# Nanobody mutations against a bacterial metal-sulfur cluster assembly factor

The target is a bacterial metal-sulfur cluster assembly factor, or possibly one domain of it. Its site combines an exposed β-strand with the start of a neighbouring helix. The binder is a 125-residue nanobody, numbered sequentially rather than by an antibody scheme. All structures and binding effects here were computed, not measured in a lab.

Target sequence: MPAESGAPPDAVWDALQRVTDPELPVSIVDLGMVYAVAVYEGGRVAIDLTFTSIGCPGMEMILEDVRAAIEAVPGVTDVAIEIVWSPPWTKARLTTRGRRLLQASGLSL

Starting nanobody: EVQLVESGGGLVEAGGSLRLSCVASGLTFGKHAMAWFRQVPGQEREFVSHINSAGNVMYYADSVKGRFTISRDNAKNAMYLQMNELKPDDTAVYYCAADGEDRDYSTPEEDYDFWGQGTQVTVSS

Modelled complex:
């Protein structure tokens, strides 16, 4: 089974869900910042990540947190993060949960 | 009736590229994880790549890492396989498959409920 030879994609996705923006108490997944996750047999993980226009950019902090979270997943051997700007992030990328959490914290959406 | 129809196969020189398409009908496409498999005559089908129902989590076999990219467009009921840097060893019939439920990583071929008829990819040296 491919899962026995590397990191399960579910575990990678779950780890990303625990990473939050330093300015917004909402996960980067719920903010719609994770455009793609590719998991390779053998444990390499590639992540396409973008940044929102609704908070202060904490790019280096978020990148460090993403790398640490993914490296902690059993079976991960290498992490590559690419910052992507196309398509541009918009509020339409917020998950239903992300929108609710931002509204509960006082943001107008 | 569920139908999966592959296209885009053909003859290509080593180092070249092809883009395979799989168009689905008869199912709610966006609720199904999808996969590509390939088969050389006389061999078992080989897993190539898997993509979740949302289209944002992908898994790749080691044999194709870095060269193939799976994607989907749920508005068009379509899945794609971009194949770059093709090698003669990539020669096979490529099959589109759909799971009966969303899955987070590749599974044995026995777990896929729906299959296409296949499209031939031939890579000449």

In the starting model, the nanobody's N56, M58 and Y60 made backbone hydrogen bonds with target V37, V39 and E41, much like an extra strand joining a sheet. Side chains from CDR2 and CDR3 met target P9, D10 and W13 on the helix. Below, mutated positions always belong to the nanobody.

## 1. V57I

V57, in CDR2, rested against target W13. With V57I in the binder, predicted affinity fell sharply. The variant could not be placed reliably on the target. Isoleucine keeps valine's branch next to the backbone and adds a carbon, which may fit poorly here.

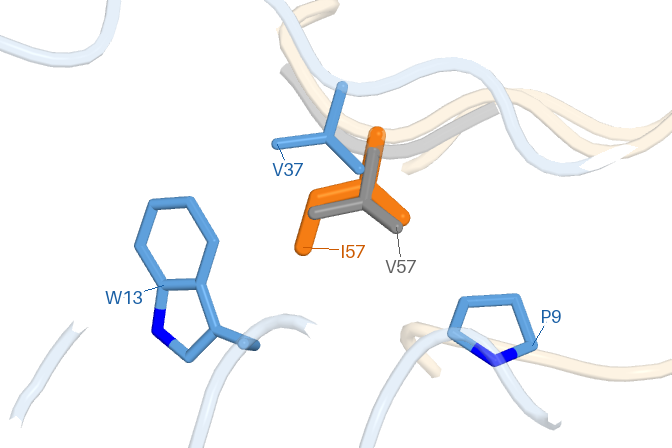
V57I near target P9, W13 and V37, with the old side chain gray, the new one orange and target residues blue. Only one of the repeated predictions is pictured each time, with dashes for its possible hydrogen bonds; the text follows the consensus of the predictions, so the two can differ.

## 2. S106L

S106, in CDR3, had no consistent contact with the target. Following S106L, the target was predicted to be bound far more weakly than by the running best. No dependable binding mode emerged. The contacts don't explain this, though a bulky hydrophobic group might disturb the loop's shape.

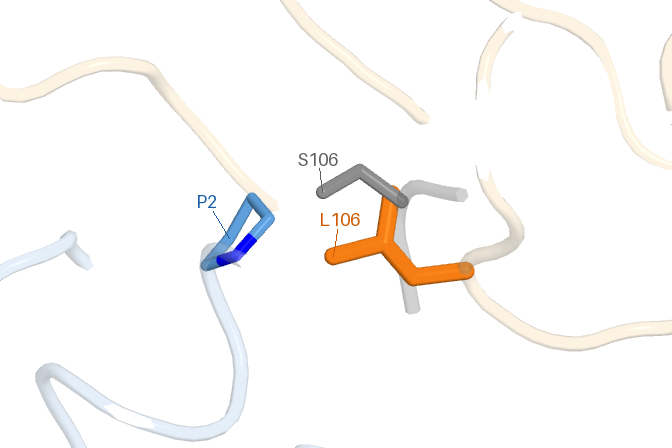
S106L near target P2, with the variant overlaid on the earlier design's pose.

## 3. P108D

P108, in CDR3, lay against M1 at the target's N-terminus. The binder bearing P108D outperformed the running best in predicted binding, and the mutation was carried forward. D108 made no lasting target contact, so the benefit was probably indirect, perhaps from releasing proline's constraint on the loop.

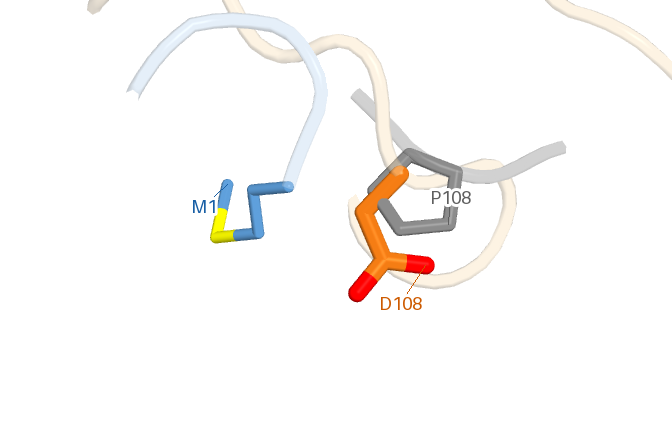
P108D beside target M1.

## 4. Y59F and T107K

Y59, in CDR2, contacted target P9, V39, Y40 and E41, while T107, in CDR3, grazed M1. Carrying Y59F and T107K, the binder was severely impaired in predicted binding relative to the running best. Its placement became uncertain. Losing the tyrosine hydroxyl or adding a long, charged side chain could each be responsible.

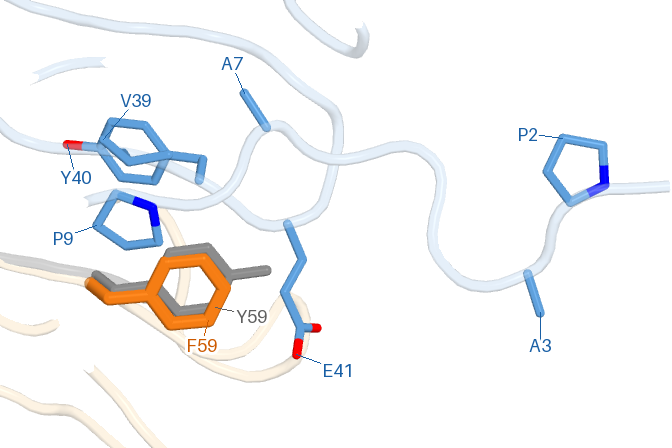
Y59F among target P9, V39, Y40 and E41.

## 5. D104K

D104, in CDR3, sat against target D10, putting two negative charges close together. D104K was predicted to enhance affinity over the running best, and it was kept. K104 only brushed D10, so relief of repulsion is a likelier explanation than a firm salt bridge.

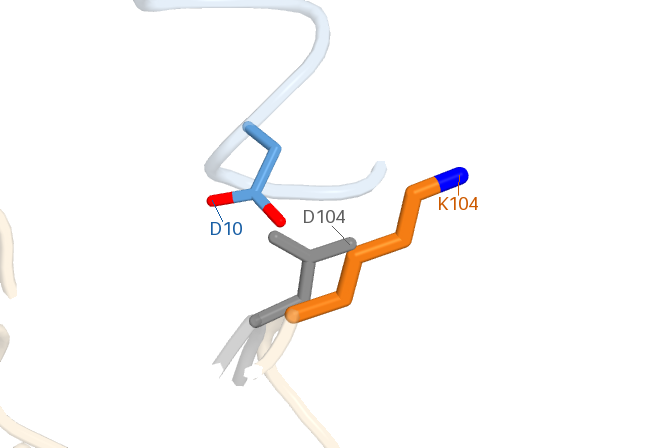
D104K beside target D10.

## 6. Y59V

Y59 bridged target P9 on the helix and V39, Y40 and E41 along the strand. When Y59V went into the binder, modelled affinity dropped steeply. V59 still reached P9 and V39 but lost Y40 and E41. Valine appears too short to cover the surface that the ring spanned.

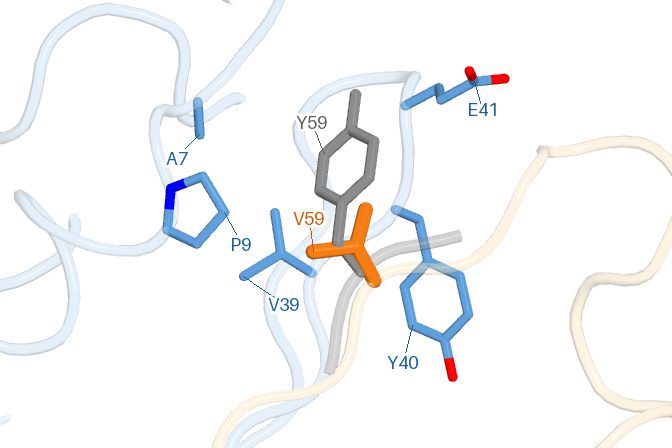
Y59V with target P9, V39, Y40 and E41.

## 7. Y105S and T107M

In CDR3, Y105 leaned on target P9, while T107 by now had no regular contact. After Y105S and T107M, the target was expected to be bound much less well than by the running best. The complex could not be modelled with confidence. Serine gives up the ring that covered P9, a plausible cost, but methionine may also have contributed.

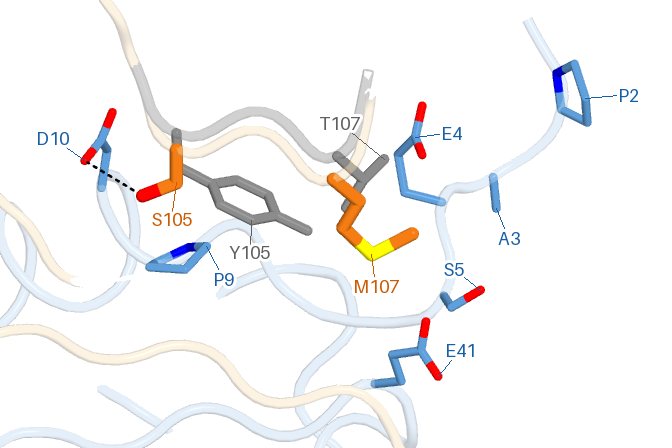
Y105S and T107M near target P2, E4, P9 and D10.

## 8. Y105V and D108S

Y105 supplied an aromatic contact with target P9, whereas D108 stayed clear of the target. The binder bearing Y105V and D108S underperformed the running best in the prediction. V105 still touched P9 and S108 remained unengaged, but the nanobody's V57 lost a contact it had acquired with target V37. A smaller side chain on P9 may have loosened the fit, though the two mutations cannot be separated.

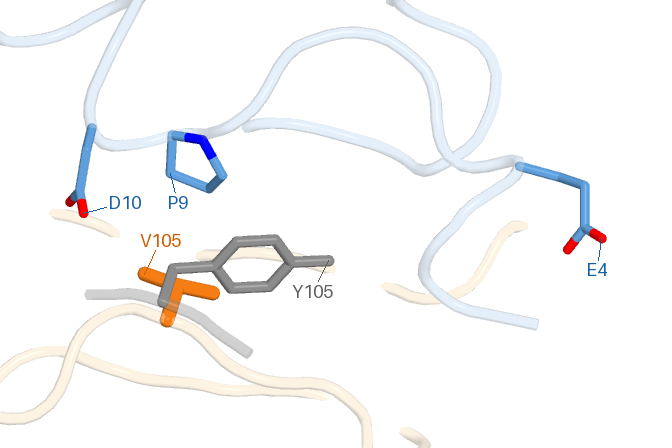
Y105V near target E4, P9 and D10.

## 9. Y59N

Y59 lay across target P9, V39, Y40 and E41. With Y59N, the binder's computed binding was greatly impaired compared with the running best. No trustworthy arrangement was found. Asparagine offers neither tyrosine's reach nor its nonpolar face, so together with valine it suggests that this position needs a large ring.

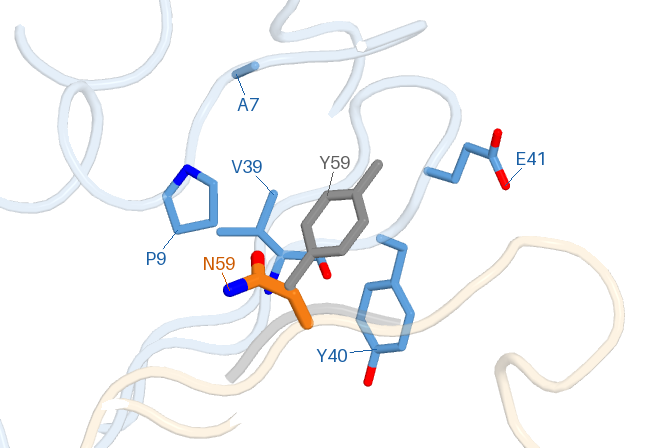
Y59N near target P9, V39, Y40 and E41, overlaid on the earlier design's pose.

## 10. T107W

T107 had no persistent partner on the target. T107W was predicted to reduce affinity heavily relative to the running best. W107 just skimmed target E4, and the nanobody's Y105 picked up a contact with target D10. These additions don't account for the loss. Every design with a larger residue at 107 fared badly, which hints that bulk distorts CDR3, although only this one tested the position alone.

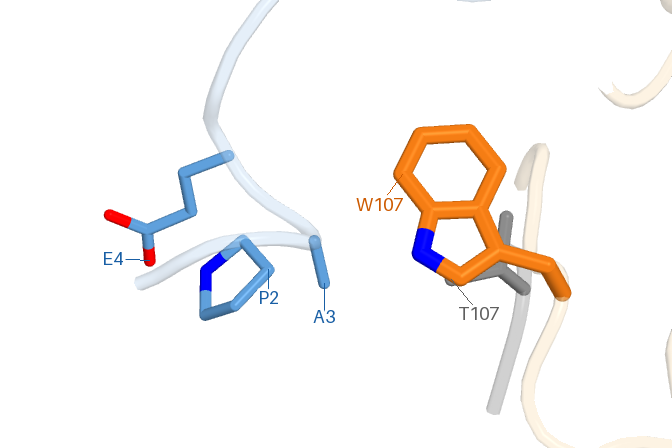
T107W near target P2, A3 and E4.

## 11. Y105M

The ring of Y105 sat against target P9. Putting Y105M into the binder lowered its predicted affinity. M105 retained the P9 contact, so simply reaching the proline was not enough. Flat aromatic faces stack well on proline rings, and a flexible methionine probably makes a poorer partner.

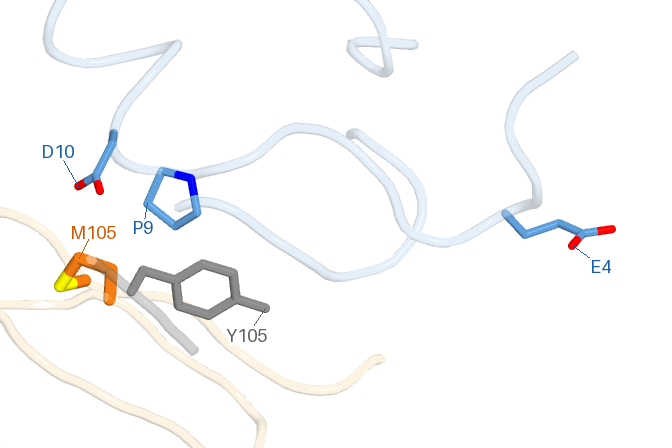
Y105M with target E4, P9 and D10.

## 12. N56M

N56, in CDR2, formed a backbone hydrogen bond with target V37. Following N56M, modelled binding was far weaker than for the running best. M56 kept that bond and added a contact with target W13, leaving the drop unexplained by contacts. Asparagine readily adopts turn conformations, so it may help shape CDR2 for strand pairing.

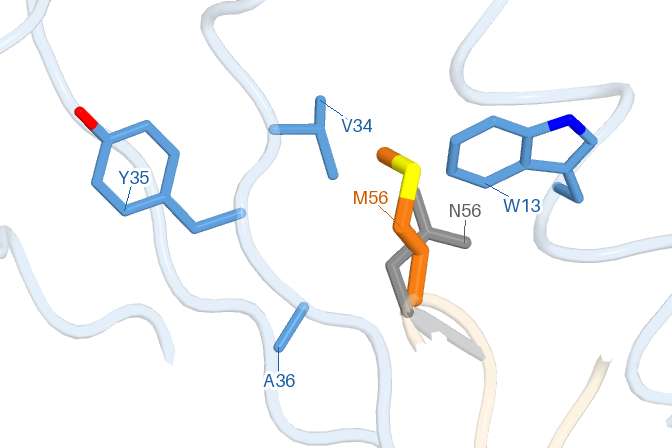
N56M near target W13, V34, Y35 and A36.

## 13. M58R

M58, in CDR2, hydrogen-bonded through its backbone to target V37 and V39. The binder bearing M58R fell far short of the running best in predicted affinity. Its position on the target was unresolved. Arginine could make the same backbone bonds, but its charge may be poorly accommodated beside this nonpolar stretch of strand.

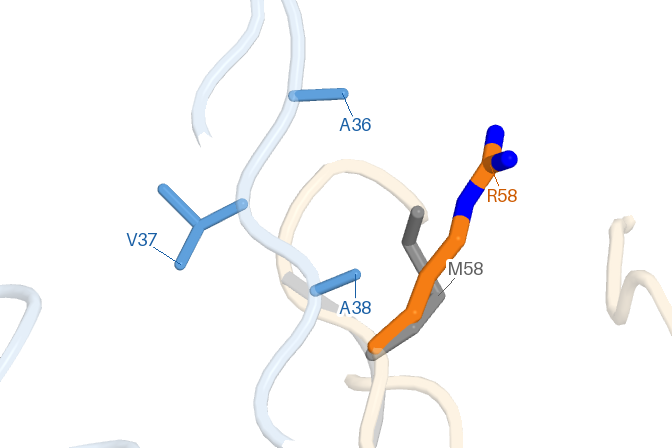
M58R alongside target A36, V37 and A38.

## 14. D108E

D108 had no stable contact with the target. Carrying D108E, the binder was essentially unchanged in predicted binding, and the running best stayed in place. E108 also made no regular contact, consistent with a position where one extra methylene matters little.

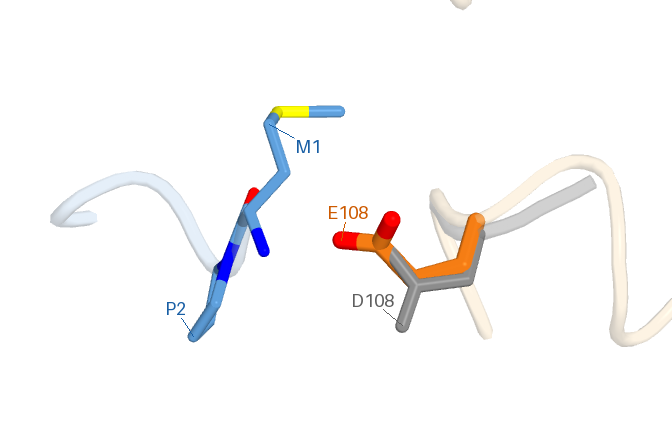
D108E near target M1 and P2.

## 15. D99L and D108K

Neither D99 nor D108, both in CDR3, engaged the target consistently. Together, D99L and D108K were predicted to roughly preserve the affinity of the running best, and they were not adopted. Neither new side chain engaged it either. Unless the two effects cancelled, negative charge at 108 is unnecessary, supporting the idea that P108D helped by removing proline.

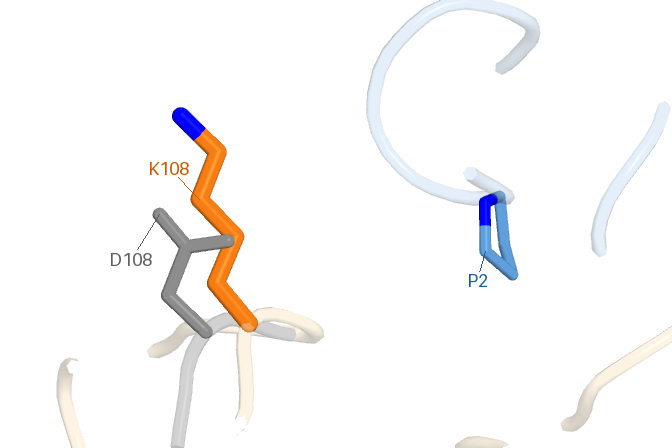
D108K near target P2.

## 16. V57L and Y105W

V57 touched target W13 and V37, and Y105 touched target P9. With V57L and Y105W in the binder, predicted affinity rose, and both were kept. L57 added P9 to its contacts, W105 covered both P8 and P9, and the nanobody's N56 now met target W13.

Leucine branches farther from the backbone than isoleucine, which may let it fill this hydrophobic patch where isoleucine could not. Tryptophan offers a broader face to the two prolines. Both explanations are plausible, but neither mutation was tested alone.

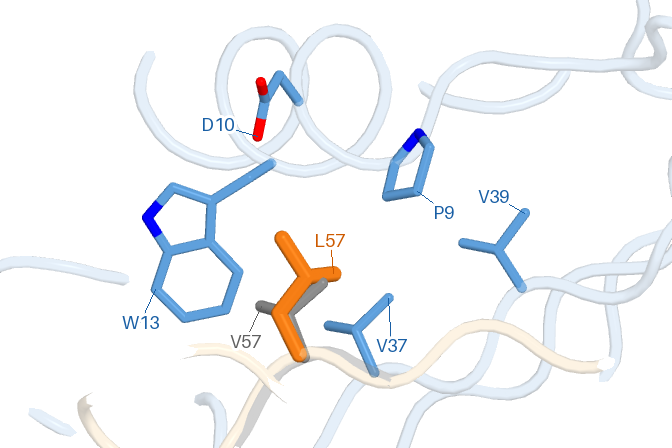
V57L among target P9, D10, W13, V37 and V39.

## The resulting nanobody

Design 16 was the best overall, combining V57L, D104K, Y105W and P108D. It was predicted to bind far better than the starting nanobody, with a confidently modelled interface.

Final sequence: EVQLVESGGGLVEAGGSLRLSCVASGLTFGKHAMAWFRQVPGQEREFVSHINSAGNLMYYADSVKGRFTISRDNAKNAMYLQMNELKPDDTAVYYCAADGEDRKWSTDEEDYDFWGQGTQVTVSS

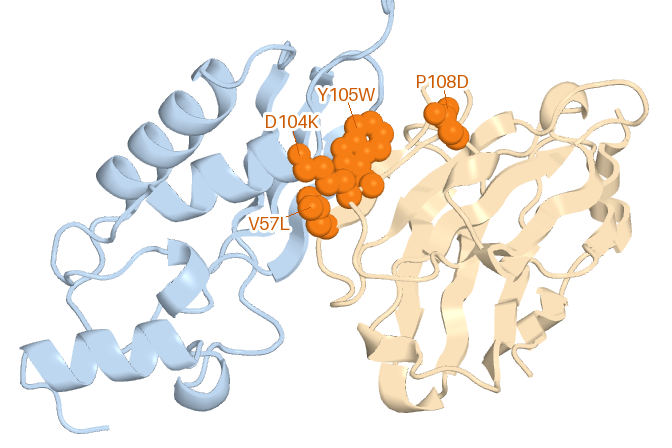
The final complex, with the target pale blue, the binder pale orange and side chains that differ from the start shown as orange spheres.

## What this target wants from a binder

The predictions favor a binder that pairs its backbone with target V37, V39 and E41, here through N56, M58 and Y60. Framework side chains extend that interface, with Y60 on target A38 and Y40, D62 on E41, and K65 on Y40, although none was varied.

Around that strand pairing, the models favor tyrosine at binder position 59, leucine at 57 against target P9, W13 and V37, and a large aromatic at 105 over target P8 and P9. They also favor keeping N56 and M58, removing the negative charge at 104 near target D10, and replacing proline at 108, where charge seemed unimportant.

The changes to avoid, on these predictions, are isoleucine at 57, smaller or non-aromatic residues at 59 and 105, methionine at 56, arginine at 58, and added bulk at 106 or 107.